# Fitting a minibinder to the exodeoxyribonuclease 7 small subunit

How do you grip a helical surface where greasy side chains lie right beside charged ones? A binder has to cover the hydrocarbon without stranding a charge away from water. That is the problem posed by our target, the small subunit of exodeoxyribonuclease 7 from Alphaproteobacteria.

Here is the target: MTTKAKPVESMNFEDALEELENIIRNLETGKTSLEQSIESYERGISLKTHCETKLREARMKIEKITVGPNGTLSTEPLDQ

And here is our starting binder, 91 residues long: MSEEERERRRRERREYIRRLKEIVAIFEGGEVSREKIREALRLLREIARTGIDSEEELEEAIDVAERLEKAIDRFLKEMERKIRRRYGRSQ

Every structure and binding change we discuss comes from a computer model, with nothing measured at the bench. The binder meets the target mainly through its second and third helices. We compare each mutant with its parent, the best design up to that point.

## Arg34Lys, Asp53Glu and Leu76His

Where Arg34Lys, Asp53Glu and Leu76His are made, predicted affinity slips. The model cannot place this mutant reliably, so we reason from the parent. There, binder Arg34 forms a salt bridge with target Glu21, loop residue Asp53 hardly participates, and Leu76 rests against target Lys48 and Cys51. Polar histidine is the most drastic change, but any of the three could contribute.

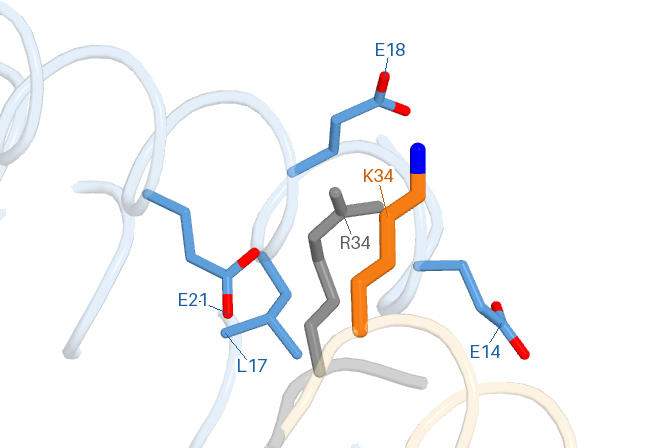
Arg34Lys laid onto the parent's pose, with the old side chain gray, the new one orange, and target Glu14, Leu17, Glu18 and Glu21 blue. Only one of the repeated predictions is pictured each time, with dashes for its possible hydrogen bonds; the text follows the consensus of the predictions, so the two can differ.

## Gly29Arg, Glu59Arg and Arg84Leu

With Gly29Arg, Glu59Arg and Arg84Leu installed, we expect a roughly equivalent binder. Binder positions 29 and 59 make no lasting contact before or after. Leu84 still leans on target Tyr41 but cannot supply arginine's hydrogen bond, and binder Arg86 loses its bond to the backbone of target Leu27. Neither bond appears essential. We keep the parent.

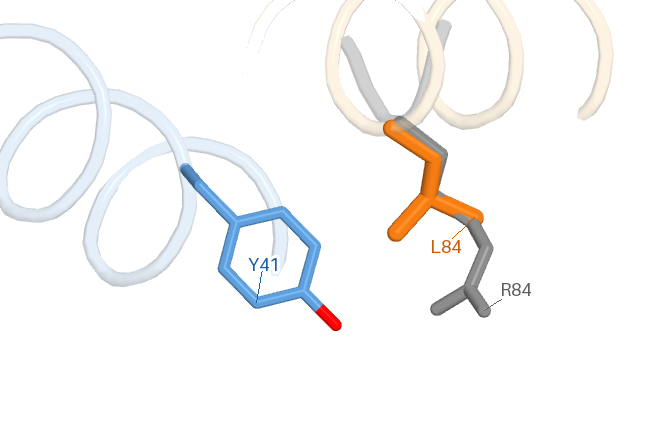
Arg84Leu beside target Tyr41.

## Leu44Trp, Ile62Gly and Leu76Asp

Per the model, combining Leu44Trp, Ile62Gly and Leu76Asp probably lowers affinity. No dependable complex emerges. Tryptophan may crowd the spot where binder Leu44 meets target Ala58 and Ile62, glycine may loosen the third helix, and aspartate puts a charge where Leu76 covers target Cys51. We cannot separate these effects.

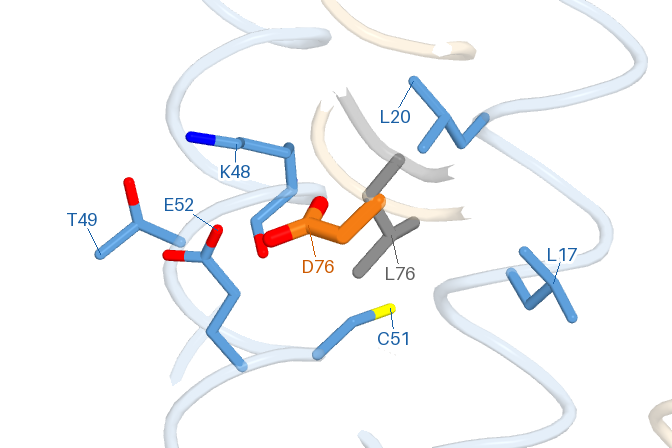
Leu76Asp laid onto the parent's pose, near target Lys48, Cys51 and Glu52.

## Gly51Gln, Ile52Asn and Ile83Trp

Relative to the parent, the set Gly51Gln, Ile52Asn and Ile83Trp seems to disfavor the modelled complex. Its pose is uncertain. In the parent's loop, Gly51 only grazes the target, while Ile52 lies against target Ile65 and Leu73. Binder Ile83 nestles among target Ile24, Leu27, Tyr41 and Gly44. Plausibly, asparagine is too polar for one patch, or tryptophan too big for the other.

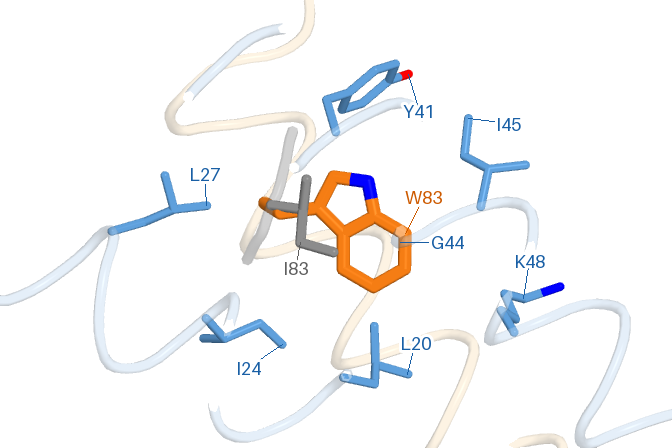
Ile83Trp among target Ile24, Leu27, Tyr41 and Gly44.

## Phe75Tyr and Gln91Ser

Introducing Phe75Tyr and Gln91Ser leaves predicted affinity about the same. Binder Phe75 skims target Leu17 and Glu21, and tyrosine adds a hydrogen bond to that glutamate. The binder's terminal residue gives up a faint touch on target Leu34. A new hydrogen bond need not pay, perhaps because water already satisfies both partners.

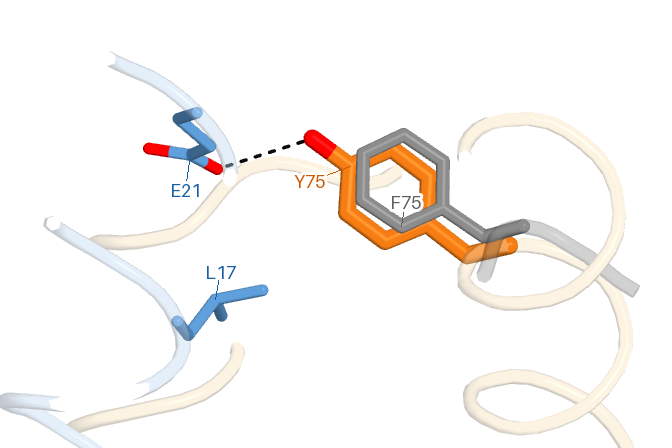
Phe75Tyr beside target Leu17 and Glu21.

## Ala65Glu

The predicted consequence of Ala65Glu is weakened binding. Binder Ala65, on the third helix, brushes target Arg59, so you might imagine glutamate making a salt bridge. Instead, the model finds no convincing arrangement. The position may lack room for a larger, charged group, though we have no new contacts to confirm it.

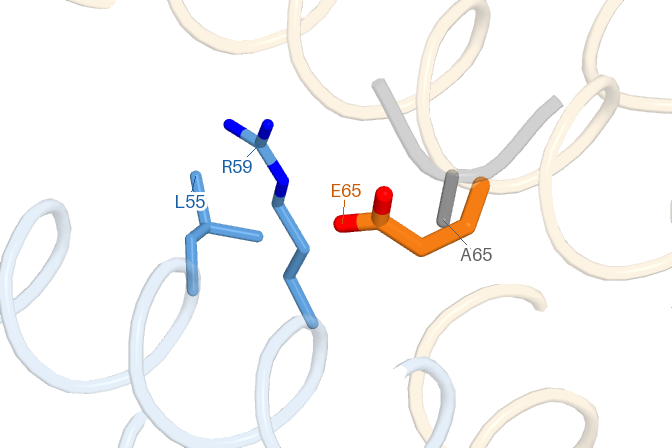
Ala65Glu near target Leu55 and Arg59.

## Ile62Arg and Lys77Asp

Where Ile62Arg and Lys77Asp are made, predicted affinity climbs sharply. Binder Lys77 has no stable partner, whereas Asp77 forms a salt bridge with target Lys48, despite lying near target Glu52. At binder position 62, isoleucine just reaches the target's own Ile62, and arginine also brushes Glu63. Both substitutions plausibly improve the charge match, although this pair alone cannot divide the credit. It becomes our parent.

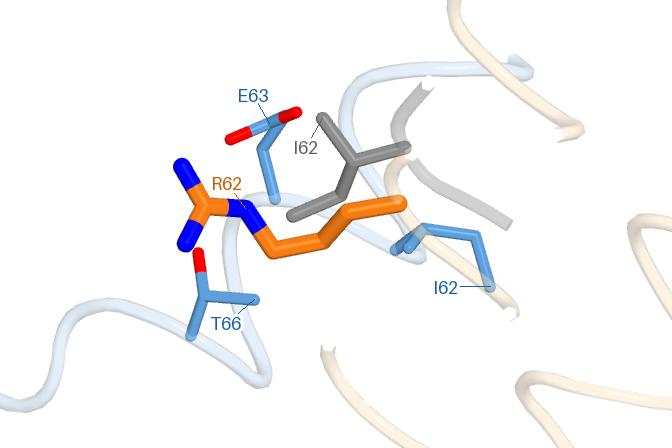
Binder Ile62Arg near target Ile62, Glu63 and Thr66.

## Arg62Leu

With Arg62Leu installed, the model expects a far inferior binder. Notice that leucine actually sits more snugly against target Ile62 and Glu63 than arginine does, while binder Glu66 loses contact with target Arg59. Closer packing is evidently not enough. I infer that a polar side chain better suits this spot beside a glutamate, and that Arg62 contributes to the previous gain.

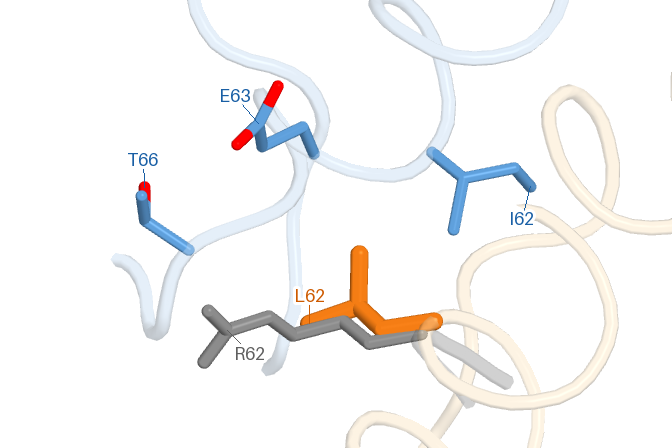
Binder Arg62Leu near target Ile62, Glu63 and Thr66.

## Ile37Met, Glu55Tyr and Arg86His

Per the model, the trio Ile37Met, Glu55Tyr and Arg86His probably lowers affinity. Binder Met37 retains target Phe13 and Leu17, and His86 retains target Leu27 and Glu28. Tyr55 reaches target Val67, where glutamate has no regular partner. Binder Arg62 even gains a hydrogen bond to the backbone of target Ile65. These contacts do not explain the decline.

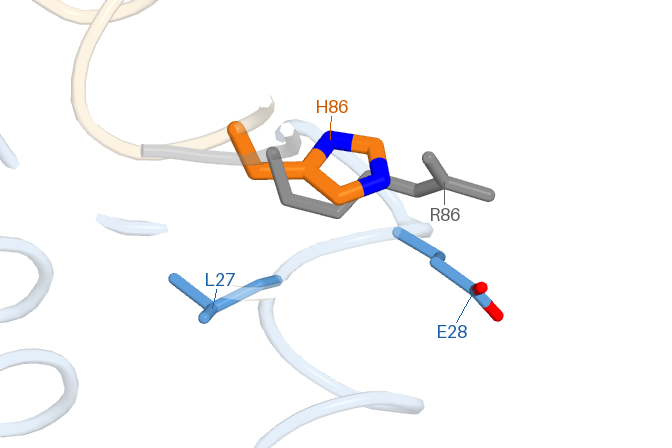
Arg86His beside target Leu27 and Glu28.

## Ile37Tyr

Relative to the parent, Ile37Tyr seems to strongly disfavor the modelled complex. On the second helix, isoleucine fits against target Phe13 and Leu17. Tyrosine keeps Phe13 but trades Leu17 for Glu14. Binder Ile72 picks up Phe13 as Leu41 loses it, and binder Ile52 leaves target Ile65. The bulky ring probably shifts the packing well beyond its own site.

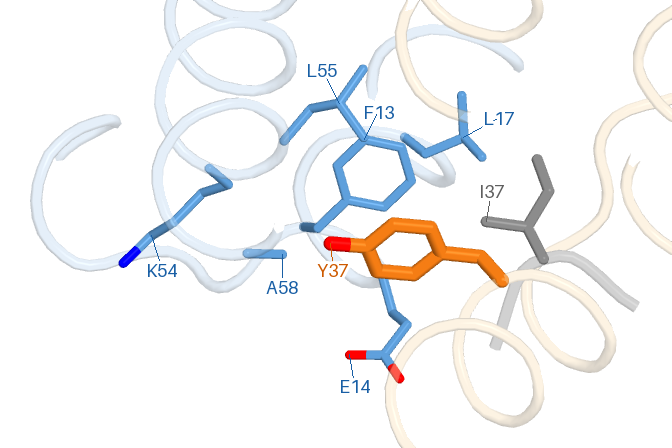
Ile37Tyr near target Phe13, Glu14 and Leu17.

## Tyr87Phe

Introducing Tyr87Phe leaves computed affinity essentially unchanged. Near the end of the binder's third helix, either ring lies against target Ile38 and Tyr41, and phenylalanine also meets Ser37. The hydroxyl therefore looks dispensable. The parent keeps its tyrosine.

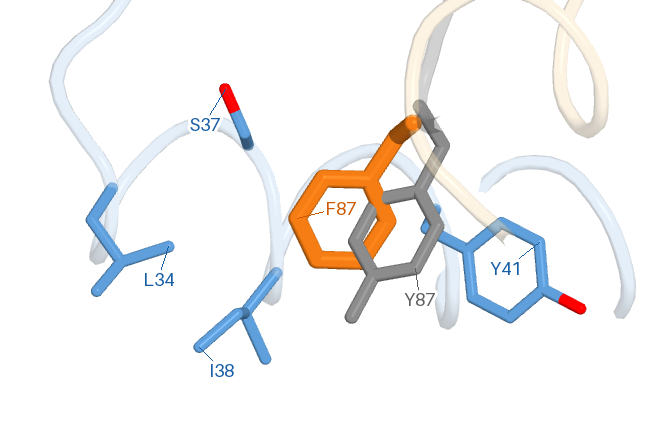
Tyr87Phe beside target Ser37, Ile38 and Tyr41.

## Ile83Leu

The predicted consequence of Ile83Leu is strengthened binding. The side chain keeps target Ile24, Tyr41 and Gly44, and exchanges Leu27 for Ile45. Far away, binder Ile52 gains contact with target Leu73. These isomers differ only in branching, so leucine probably fits the hollow better, and it also favors a helix. We carry it forward.

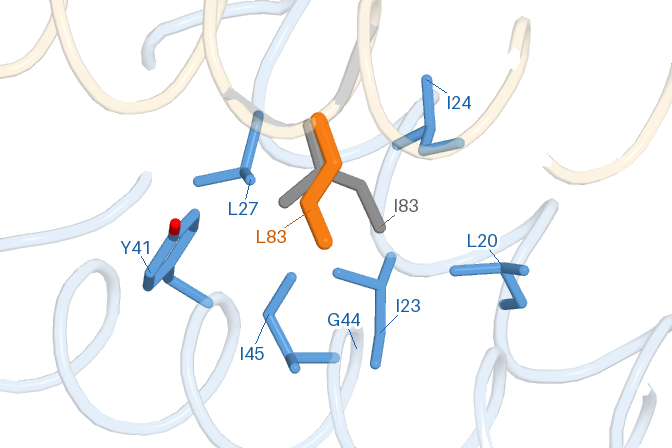
Ile83Leu among target Ile24, Leu27, Tyr41, Gly44 and Ile45.

## Arg38Tyr, Glu55Gln and Arg62Asn

Where Arg38Tyr, Glu55Gln and Arg62Asn are made, predicted affinity is roughly preserved. Binder Tyr38 keeps arginine's contact with target Glu14 and adds a hydrogen bond to its backbone, while Gln55 grazes target Val67. Asn62 loosens the contact with target Ile62, and binder Asp73 loses a salt bridge to target Arg56. Position 62 may thus need polarity more than positive charge, unless the other substitutions are compensating. The parent stays.

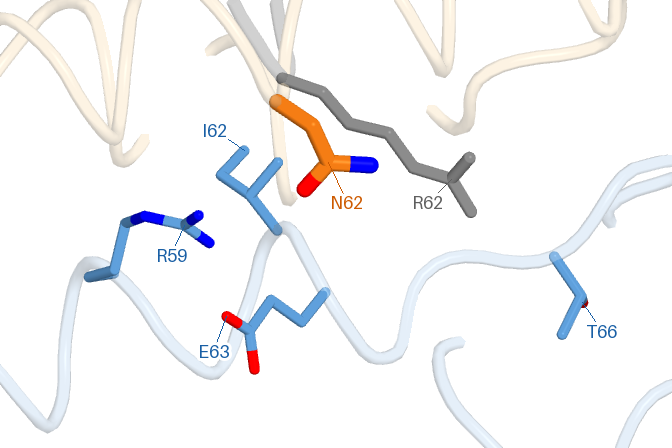
Binder Arg62Asn near target Arg59, Ile62 and Glu63.

## Leu44Tyr, Leu83Val and Tyr87Asp

With Leu44Tyr, Leu83Val and Tyr87Asp installed, we predict a much poorer binder. Binder Tyr44 adds hydrogen bonds to the backbone of target Ala58 and Arg59, but binder Ile47 and Ala65 both lose target Ile62. The shorter Val83 touches target Leu27 but lets go of Gly44 and Ile45, and Asp87 abandons target Ser37 and Ile38. Lost nonpolar packing probably outweighs the new bonds.

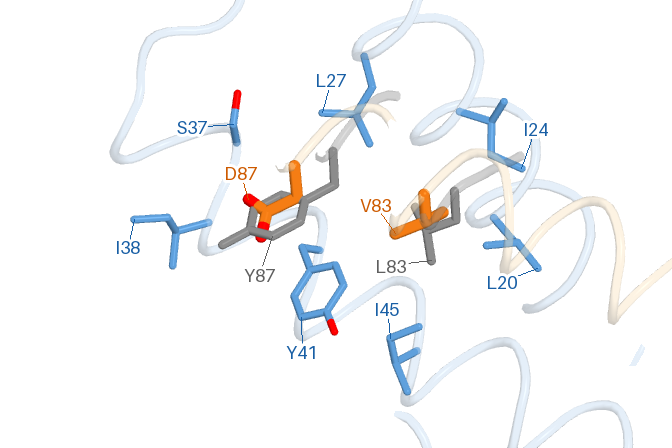
Leu83Val and Tyr87Asp near target Ile24, Leu27, Ile38 and Tyr41.

## Arg45Ile, Leu58Gln and Leu83Gln

Per the model, making Arg45Ile, Leu58Gln and Leu83Gln probably lowers affinity substantially. Binder position 45 has no persistent contact either way, and Gln58 only skims target Ile65 and Thr66. Gln83 touches target Leu27 and Tyr41 but gives up Ile24, Gly44 and Ile45. An amide in this greasy hollow is my main suspect, though it is not tested alone.

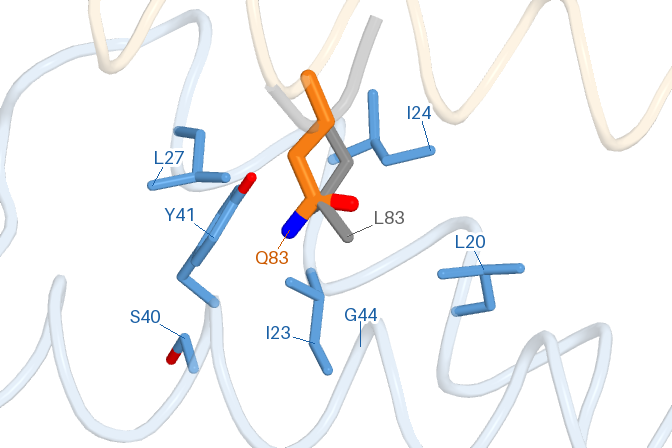
Leu83Gln near target Ile24, Leu27, Tyr41 and Gly44.

## Asp73Trp, Leu83Ala and Gln91Met

Relative to the parent, the set Asp73Trp, Leu83Ala and Gln91Met seems to greatly disfavor the modelled complex. Binder Trp73 lies on target Glu52 but forfeits the salt bridge to Arg56, and Met91 just brushes target Leu34. Of leucine's partners, Ala83 retains only target Tyr41. An underfilled hollow is a reasonable explanation, although the tryptophan may share the blame.

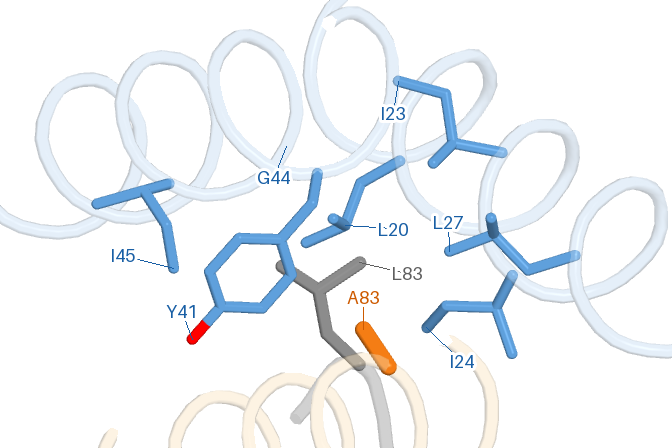
Leu83Ala near target Ile24, Tyr41, Gly44 and Ile45.

## Glu66Arg, Asp73Asn and Arg86Tyr

Introducing Glu66Arg, Asp73Asn and Arg86Tyr increases predicted affinity. Binder position 66 still lies against target Arg59, now a like charge, but gains a salt bridge to Glu63. Neutral Asn73 gives up the bridge to target Arg56 and escapes repulsion from Glu52. Tyr86 loses arginine's hydrogen bond to the backbone of target Glu28, but covers Ile24 as well as Leu27 and Glu28. Each is a trade, and we adopt all three without knowing which pays most.

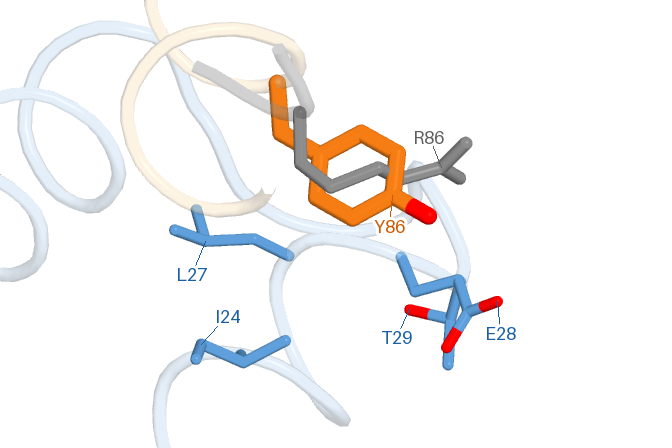
Arg86Tyr beside target Ile24, Leu27 and Glu28.

## What this target wants

Our best design carries Ile62Arg, Glu66Arg, Asp73Asn, Lys77Asp, Ile83Leu and Arg86Tyr. Its interface is modelled with confidence, and it is predicted to bind far better than the start.

Here is its sequence: MSEEERERRRRERREYIRRLKEIVAIFEGGEVSREKIREALRLLREIARTGIDSEEELEEARDVARRLEKAINRFLDEMERKLRRYYGRSQ

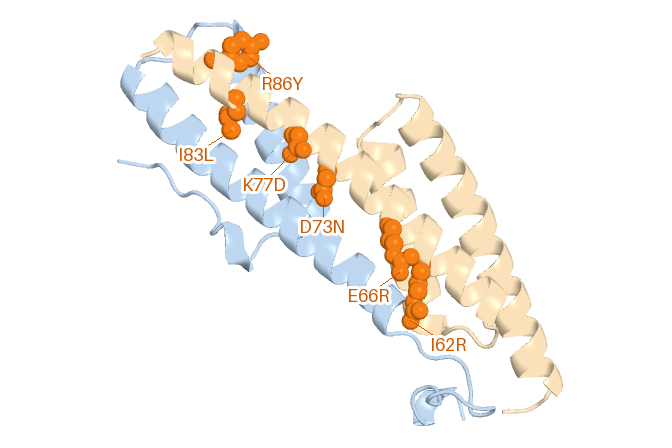
The whole final complex, with the target pale blue, the binder pale orange, and side chains that differ from the start as orange spheres.

The predictions favor a line of well-fitted hydrophobic side chains. Binder Ile37 and Leu41 cover target Phe13, Leu44 covers target Ala58 and Ile62, and Leu76 covers target Cys51. Leucine is the preferred filling at binder position 83, among target Ile24, Tyr41, Gly44 and Ile45. Beside it sit Tyr86 and, at position 87, either tyrosine or phenylalanine.

Along that line, the model favors polar partners for the target's charges. Binder Arg62 and Arg66 pair with target Glu63, Asp77 and Glu80 with target Lys48, Glu69 with target Arg56 and Arg59, and Arg34 with target Glu21.

What should you avoid? Single substitutions argue against tyrosine at binder position 37, leucine at 62 and glutamate at 65. Combined ones caution, less firmly, against polar residues at 76, aromatic bulk at 44, and anything smaller, much larger or more polar than leucine at 83. In these predictions, matching the local shape and polarity counts for more than simply adding contacts.